# Substitutions in an antibody Fv against a GyrI-like domain

The target was a GyrI-like small molecule binding domain-containing protein.

Target sequence (residues cited without a prefix): MTLHTFPKQKYVVFKHFGPSNEIPYTYGELWKVFDRGGYKIKVGMPEIEIVKSNMFGKEETAEYEMEIWLPVQ

Starting Fv (heavy chain H:, light chain L:, each numbered sequentially): VH: QVQLVQSGAEVKKPGASVKVSCKASGYDFIGNLFHWVRQAPGQGLEWMGRIDPLNGYTKYAPRLQDRVTMTRDTSTSTVYMELSSLRSEDTAVYYCARRRNGSIEYWGQGTTVTVSS VL: DVVMTQSPLSLPVTLGQPASISCKSSQSLLDKYGYIELNWFQQRPGQSPRRLIYEASKRSSGVPDRFSGSGSGTDFTLKISRVEAEDVGVYYCMQDLKEPFTFGQGTRLEIK

This is the structural model for those sequences.
Amino acid sequence: MTLHTFPKQKYVVFKHFGPSNEIPYTYGELWKVFDRGGYKIKVGMPEIEIVKSNMFGKEETAEYEMEIWLPVQ
Amino acid sequence: QVQLVQSGAEVKKPGASVKVSCKASGYDFIGNLFHWVRQAPGQGLEWMGRIDPLNGYTKYAPRLQDRVTMTRDTSTSTVYMELSSLRSEDTAVYYCARRRNGSIEYWGQGTTVTVSS
Amino acid sequence: DVVMTQSPLSLPVTLGQPASISCKSSQSLLDKYGYIELNWFQQRPGQSPRRLIYEASKRSSGVPDRFSGSGSGTDFTLKISRVEAEDVGVYYCMQDLKEPFTFGQGTRLEIK
């Protein structure tokens, strides 16, 4: 096992509400908000998608939700 | 300065496929969508769909979704639009486009695709 | 799909006079954040479209102030206060509230 540490990183967090097949629409909407807000993606840092365990098995339902974390400069 | 440079004109027969490229520079490749819009001769503008270069997610206009495929290549800052089963009504100028200030502003130079029967 | 209807479709204008183009949407273009998702584009002969106005009334960088946009809900107007020879072309409204994005039919502006 090798320990890796990453630099401190700022994120803008967006919530997705609804079935998982609608996540592409949420990304489309968040880029519009991102662009209007003047945010810039931090190249070289990954985005993060967070799903809480109480959402497992609910991916196709209107009750599904998850978070999208976008790294910013 | 922002540039969207598209591949050159194409002449195709009905039933063939065409793949148009759009190379971006002067604008972060990740962090906004690429849109594709076409214009048949003497006609208005038709939105075909868009791709998110971060994750490859696409959305296509329902009229075209069975025949259009959009892909990206992060290493070359290039997106692609492929239209299959070409028909004469697919003869058009094809544009890639990107947002500024929340809506489409930057346009490629256009790629003329001619489908002759 | 949101239907966008422009009028007039042909607009002959005397040089130096004002011009006005109407665009109507089949549903409100106000989004949940309060933005109006209506854009105006100019297409000169042989060229790619050029965005003039976004958010119904905001001028894009480098667009002369003789161009103005107004409206809300479903009724929108593009105005040119004094038409110049370089304004010849086709003007399109576009909504980007809901995919598929849709355009008006276009208004051809000509100097008479």

All structures were predicted, and every binding outcome was computed from them rather than measured.

1. Judged against the starting design, the H:L33F/H:Y57F mutant's predicted hold on the target was far looser. H:F33 kept the leucine's contact with W31 and added G28, while H:F57 stayed against P24 but left Y27. Crowding against the target helix or the lost aromatic contact may have been responsible. The starting Fv remained the working design.

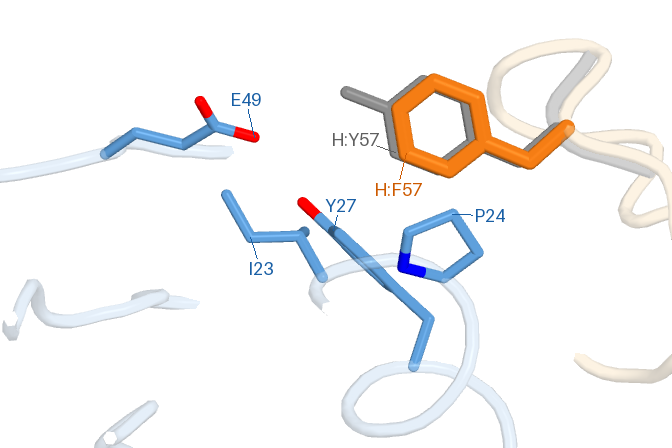
H:Y57F near I23, P24, Y27 and E49, with the old side chain in gray, the new one in orange and target residues in blue. Throughout, dashed lines are the polar contacts of just the one model drawn; only those that persist from model to model count as bonds in the text.

2. For H:N32R/H:R100K, the computed binding verdict was unfavorable. H:N32 had only grazed W31 and D35, whereas the arginine lay against D35 and formed a salt bridge with it. H:K100 stayed marginal to D35, and H:R99 gained a hydrogen bond to the G28 backbone. These added contacts did not explain the decline.

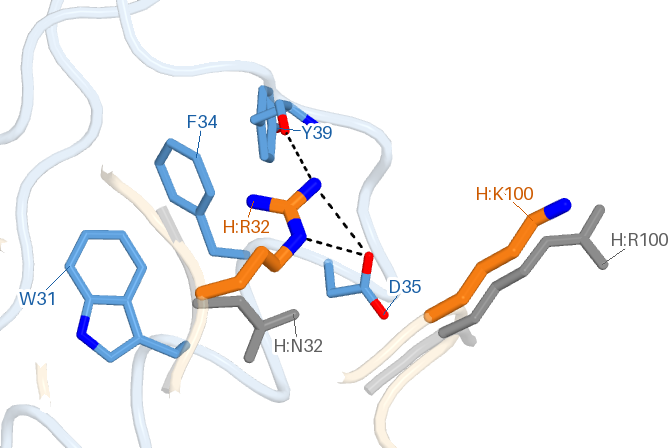
H:N32R/H:R100K with target residues W31, F34, D35 and Y39.

3. L:E37Q/L:D96E/L:E99V was a predicted loss for binding. L:E37 had formed salt bridges with both K32 and R36; glutamine, similar in shape but uncharged, touched and hydrogen-bonded to K32 alone. L:E96 preserved a backbone hydrogen bond to K32, and L:V99 gave up a faint contact with Y25. The lost charge pairing was a plausible cause, despite new contacts from the heavy chain to I23 and G28.

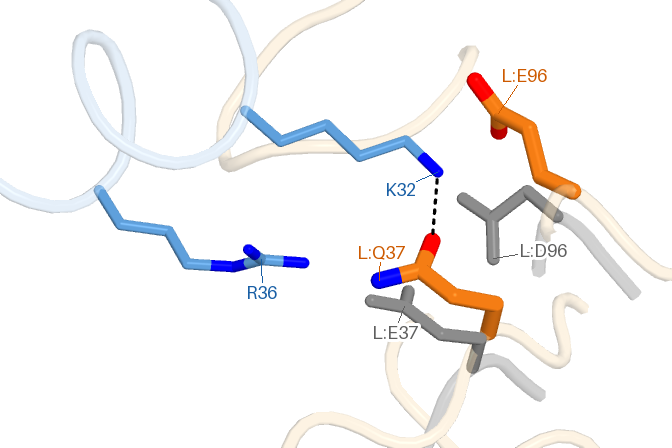
L:E37Q/L:D96E beside target residues K32 and R36.

4. Under H:L54H/H:G102S/L:D96Y, the modelled affinity fell sharply. Previously, H:L54 had rested against W31 and E47, while the backbones of H:G102 and L:D96 had bonded to D35 and K32, respectively. The mutant could not be placed reliably on the target, so its contacts were unknown and no single substitution could be blamed.

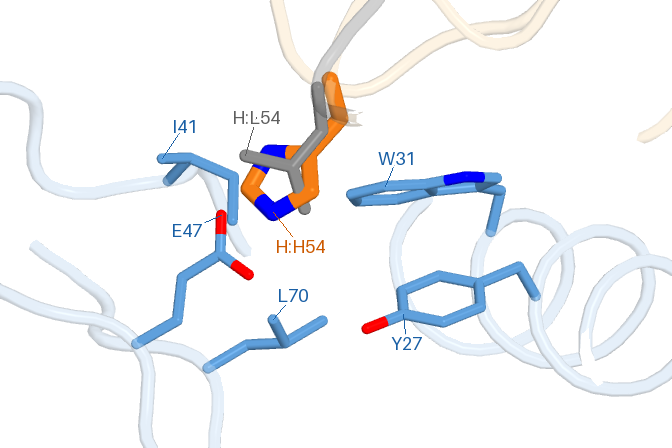
H:L54H among target residues Y27, W31, I41, E47 and L70.

5. Applied to the working design, H:R50Q/H:R99K/H:R100G was predicted to disfavor binding. H:K99 still lay against K32 and gained a salt bridge with D35, which H:G100, like the arginine before it, only brushed. However, H:Q50 lost the hydrogen bond to the P24 backbone, and the H:N101 backbone released D35. These losses, perhaps with extra loop flexibility from glycine, may have outweighed the new bridge.

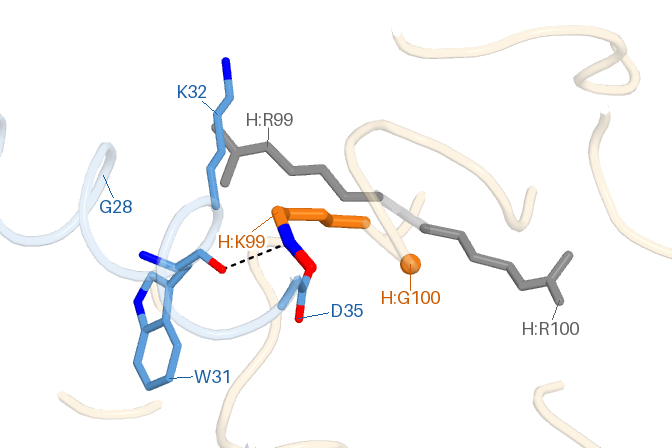
H:R99K/H:R100G with target residues G28, W31, K32 and D35.

6. The computed effect of H:N32E/L:D31Y on binding was negative. H:E32 put a negative charge close to D35, where the neutral asparagine had made only slight contact. L:Y31 exchanged a salt bridge with R36 for a hydrogen bond to E29. Either change could have worsened the electrostatic match to the helix.

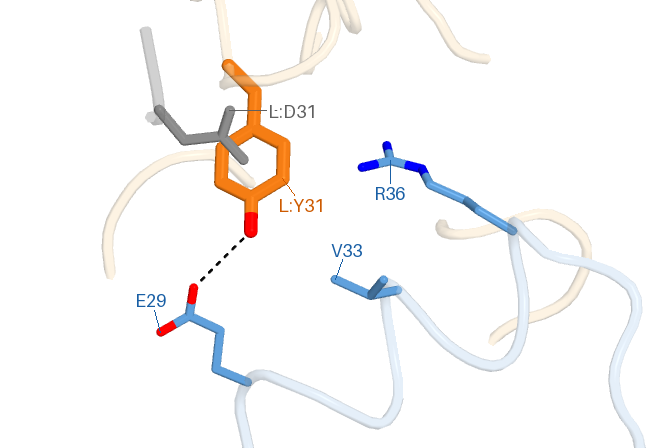
L:D31Y near target residues E29, V33 and R36.

7. Compared with the working design, the H:R50K/L:E37F mutant was expected to hold the target far more loosely. No dependable binding orientation emerged. H:R50 had bonded to the P24 backbone, and L:E37 had paired with K32 and R36. Phenylalanine cannot form those salt bridges, which suggested one cause, although the shorter reach of H:K50 may also have mattered.

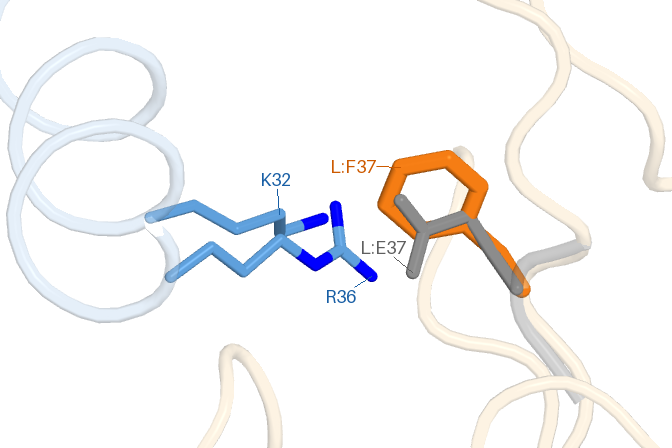
L:E37F laid onto the working design's pose, beside target residues K32 and R36.

8. For H:G31F/L:E37N, the predicted verdict was unfavorable. H:F31 settled against W31 and I41, which glycine had scarcely reached, but its neighbor H:I30 lost contact with I41. L:N37 reached K32 and R36 through hydrogen bonds instead of salt bridges. Together with the glutamine mutant, this suggested that a neutral amide could not stand in for the carboxylate.

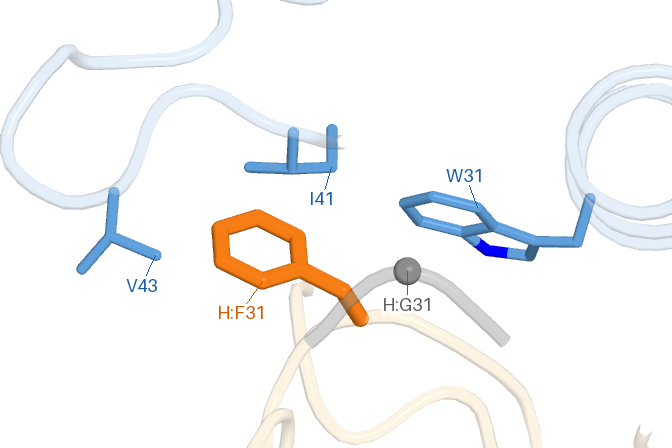
H:G31F with target residues W31, I41 and V43.

9. H:N55K/L:E99Q was a predicted gain for binding. Where H:N55 had only skimmed Y27, lysine lay against that residue and formed salt bridges with E47 and E49. Its long aliphatic stem and charged tip appeared well suited to an aromatic ring beside two acids, although the substitution was not tested alone. L:Q99 made no stable contact, and H:K59 no longer lay against Y25. Elsewhere, H:N32 gained a hydrogen bond to D35, and L:D96 a salt bridge with K32. This mutant became the working design.

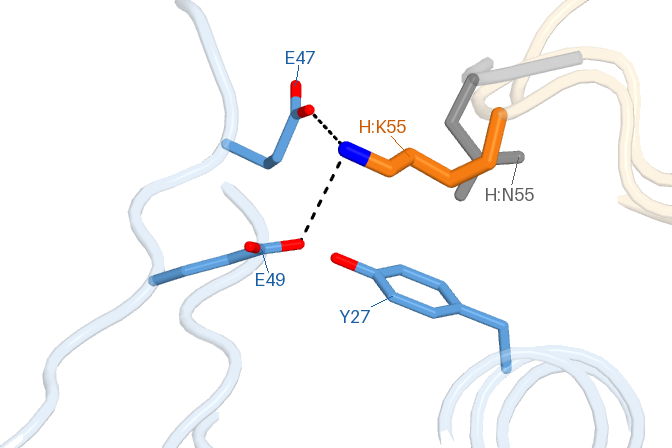
H:N55K beside target residues Y27, E47 and E49.

10. Under H:I30L/H:R99M, the modelled affinity moved upward. H:R99 had held its positive charge close to K32, whereas the uncharged methionine lay against W31 and D35, plausibly replacing repulsion with packing. H:L30 kept the contact with I41, H:D28 reached K40 and I41, and the H:R100 backbone bonded to D35. The gain came despite the loss of the L:D31 salt bridge with R36 and the L:D96 backbone bond to K32. Both substitutions were carried forward.

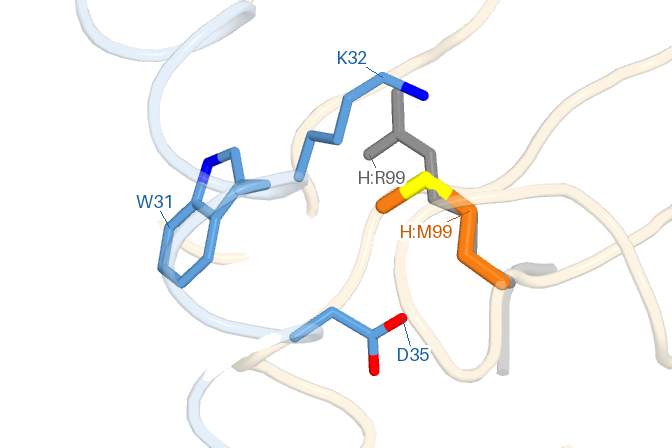
H:R99M with target residues W31, K32 and D35.

11. Introduced into the working design, H:E105A/L:P100T was binding-neutral in the prediction. Neither position engaged the target consistently, before or after. New contacts from L:Y33 to V33 and from L:D96 to K32 may have balanced the loss of the H:M99 packing and the H:R100 bond to D35. The working design was left unchanged.

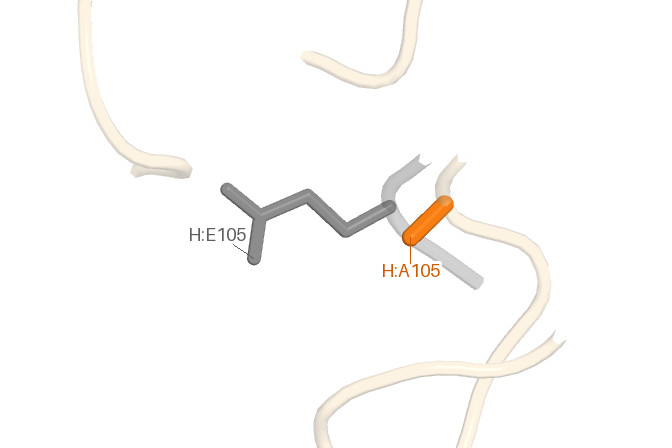
H:E105A, with no target residue close enough to be drawn.

12. The computed effect of H:L33F/H:M99E was strongly negative. H:F33 again touched G28 as well as W31, while H:E99 lost the methionine's packing and only grazed D35. H:L30 also came away from I41, and H:D28 from K40. Both mutants containing H:F33 had thus fared much worse, consistent with too little room for a ring, though each carried a second substitution.

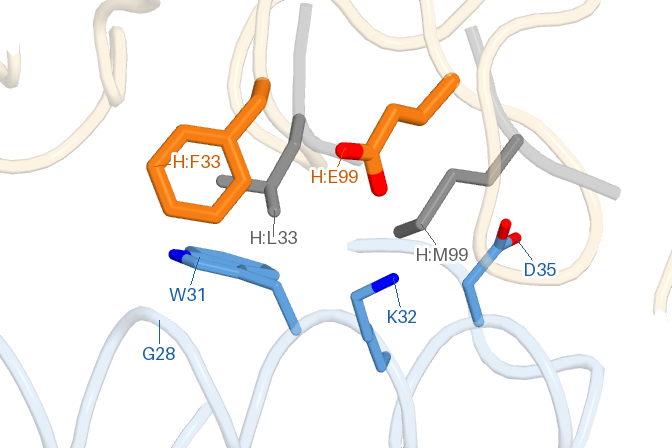
H:L33F/H:M99E near target residues G28, W31, K32 and D35.

13. Relative to the working design, the H:G31V/H:S103W/L:Y35Q mutant's predicted grip was far weaker. H:V31 made fuller contact than glycine, touching W31, F34, D35 and I41, and H:W103 remained peripheral. L:Q35 traded the tyrosine's packing against R36 for a hydrogen bond to K32. H:D52 lost its bond to W31, and H:D28 its packing with K40 and I41. As with H:G31F, filling the space beside the glycine may have displaced neighboring contacts.

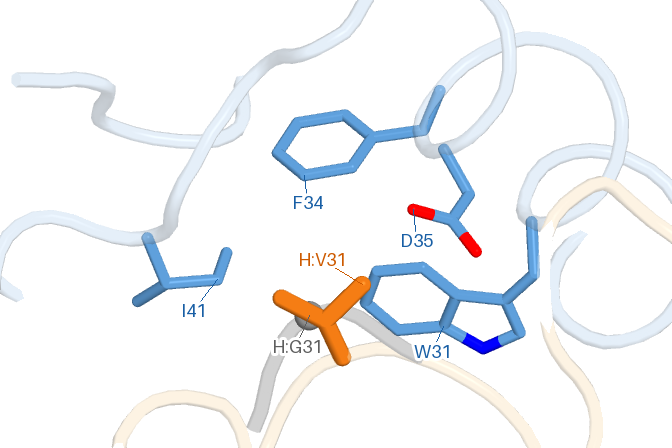
H:G31V among target residues W31, F34, D35 and I41.

14. For H:L54R/H:M99F, the modelled verdict was strongly unfavorable. H:R54 retained the contact with W31 and added a salt bridge with E47 and a hydrogen bond to the M45 backbone. H:F99, however, lay against K32 instead of W31 and D35. H:D28 and H:L30 lost contacts with I41, and H:R100 its bond to D35, so the bulkier side chains may have disturbed the surrounding fit.

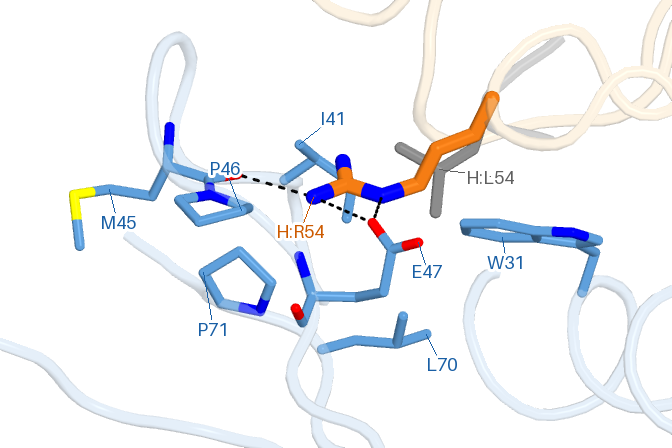
H:L54R with target residues including W31, I41, M45 and E47.

15. H:S103T/H:E105A/L:P100T was predicted to be binding-neutral. None of the new side chains made lasting contact, and H:S103 had only brushed K32 and D35. Light-chain contacts appeared at Y25, K32 and V33, while H:M99 left W31 and D35 and H:D28 lost packing with I41, changes that may have cancelled out. The mutant was not adopted.

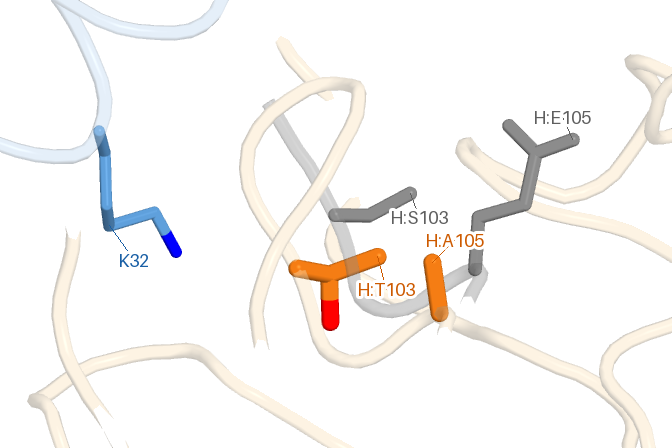
H:S103T/H:E105A with target residue K32.

16. Under H:Y57F/H:M99E, the expected affinity moved downward. This time H:F57 kept both of the tyrosine's contacts, with P24 and Y27. H:E99 formed a salt bridge with K32 but gave up the packing against W31 and D35, and the H:R100 backbone bond to D35 disappeared. Both H:E99 mutants suggested that methionine suited this site better, although a cost from removing the tyrosine hydroxyl could not be excluded.

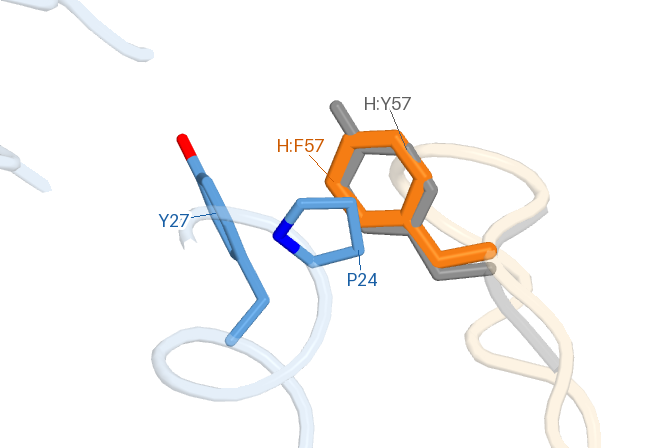
H:Y57F beside target residues P24 and Y27.

17. Applied to the working design, H:S103T/L:P100T/L:F101D was predicted to favor binding. H:T103 remained marginal to K32 and D35, and neither light-chain position had stable target contact before or after. Nearby, L:Q99 settled against Y25 and bonded to its backbone, while H:M99 gained packing with K32 and L:E37 lost it. The first two substitutions had been neutral alongside H:E105A, which hinted at an indirect effect of L:F101D on loop shape without isolating it. All three were retained.

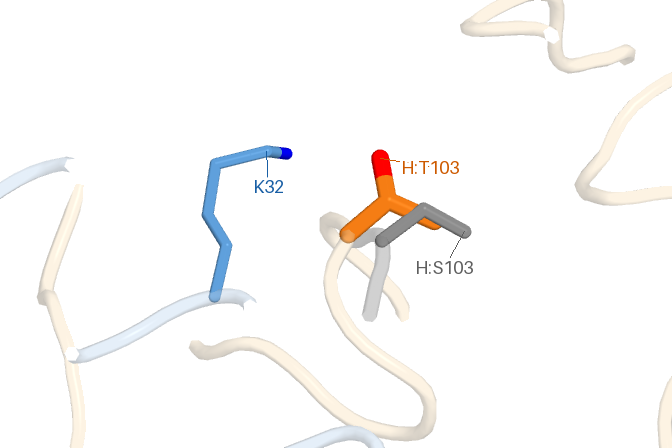
H:S103T near target residue K32.

The best design overall was H:I30L/H:N55K/H:R99M/H:S103T/L:E99Q/L:P100T/L:F101D. It was predicted to bind far better than the starting Fv, and its interface was modelled with confidence.

Final sequence: VH: QVQLVQSGAEVKKPGASVKVSCKASGYDFLGNLFHWVRQAPGQGLEWMGRIDPLKGYTKYAPRLQDRVTMTRDTSTSTVYMELSSLRSEDTAVYYCARMRNGTIEYWGQGTTVTVSS VL: DVVMTQSPLSLPVTLGQPASISCKSSQSLLDKYGYIELNWFQQRPGQSPRRLIYEASKRSSGVPDRFSGSGSGTDFTLKISRVEAEDVGVYYCMQDLKQTDTFGQGTRLEIK

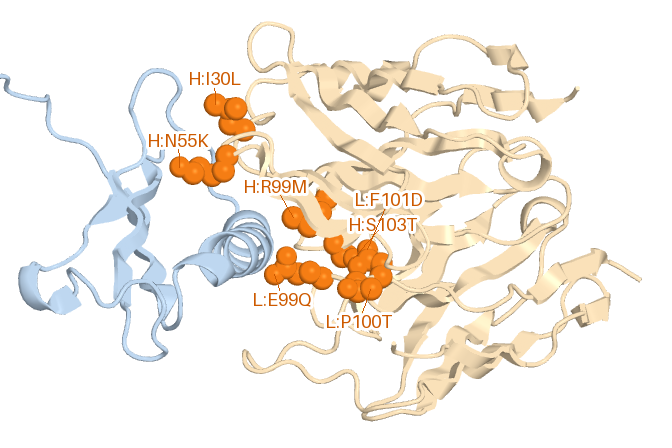
The whole final complex, with the target in pale blue, the binder in pale orange and side chains that differ from the start as orange spheres.

Taken together, the predictions favored moderately sized nonpolar side chains around the target's W31, supplied by H:L33, H:L54 and H:M99, with H:D52 hydrogen-bonding to the tryptophan and H:L30 covering I41. On the charged patches they favored opposite charges: lysine at H:55 for E47 and E49, and acids at L:37, L:55 and L:96 for K32 and R36. D35 was best served by neutral hydrogen bonds, from H:N32 and the backbone of H:R100 to H:G102. The interface was completed by H:Y57 against P24 and Y27, L:Y35 against R36, and L:Q99 at Y25.

The predictions disfavored mutants that removed the charge of L:E37, enlarged H:G31, charged H:N32, placed phenylalanine at H:33, replaced H:L54 with histidine or arginine, or put a charged or aromatic residue at H:99. Because substitutions were always made in combination, each of these preferences remained an inference. Several mutants gained a salt bridge and still lost predicted affinity, so the predictions favored new charge pairs mainly where the surrounding packing and backbone bonds survived.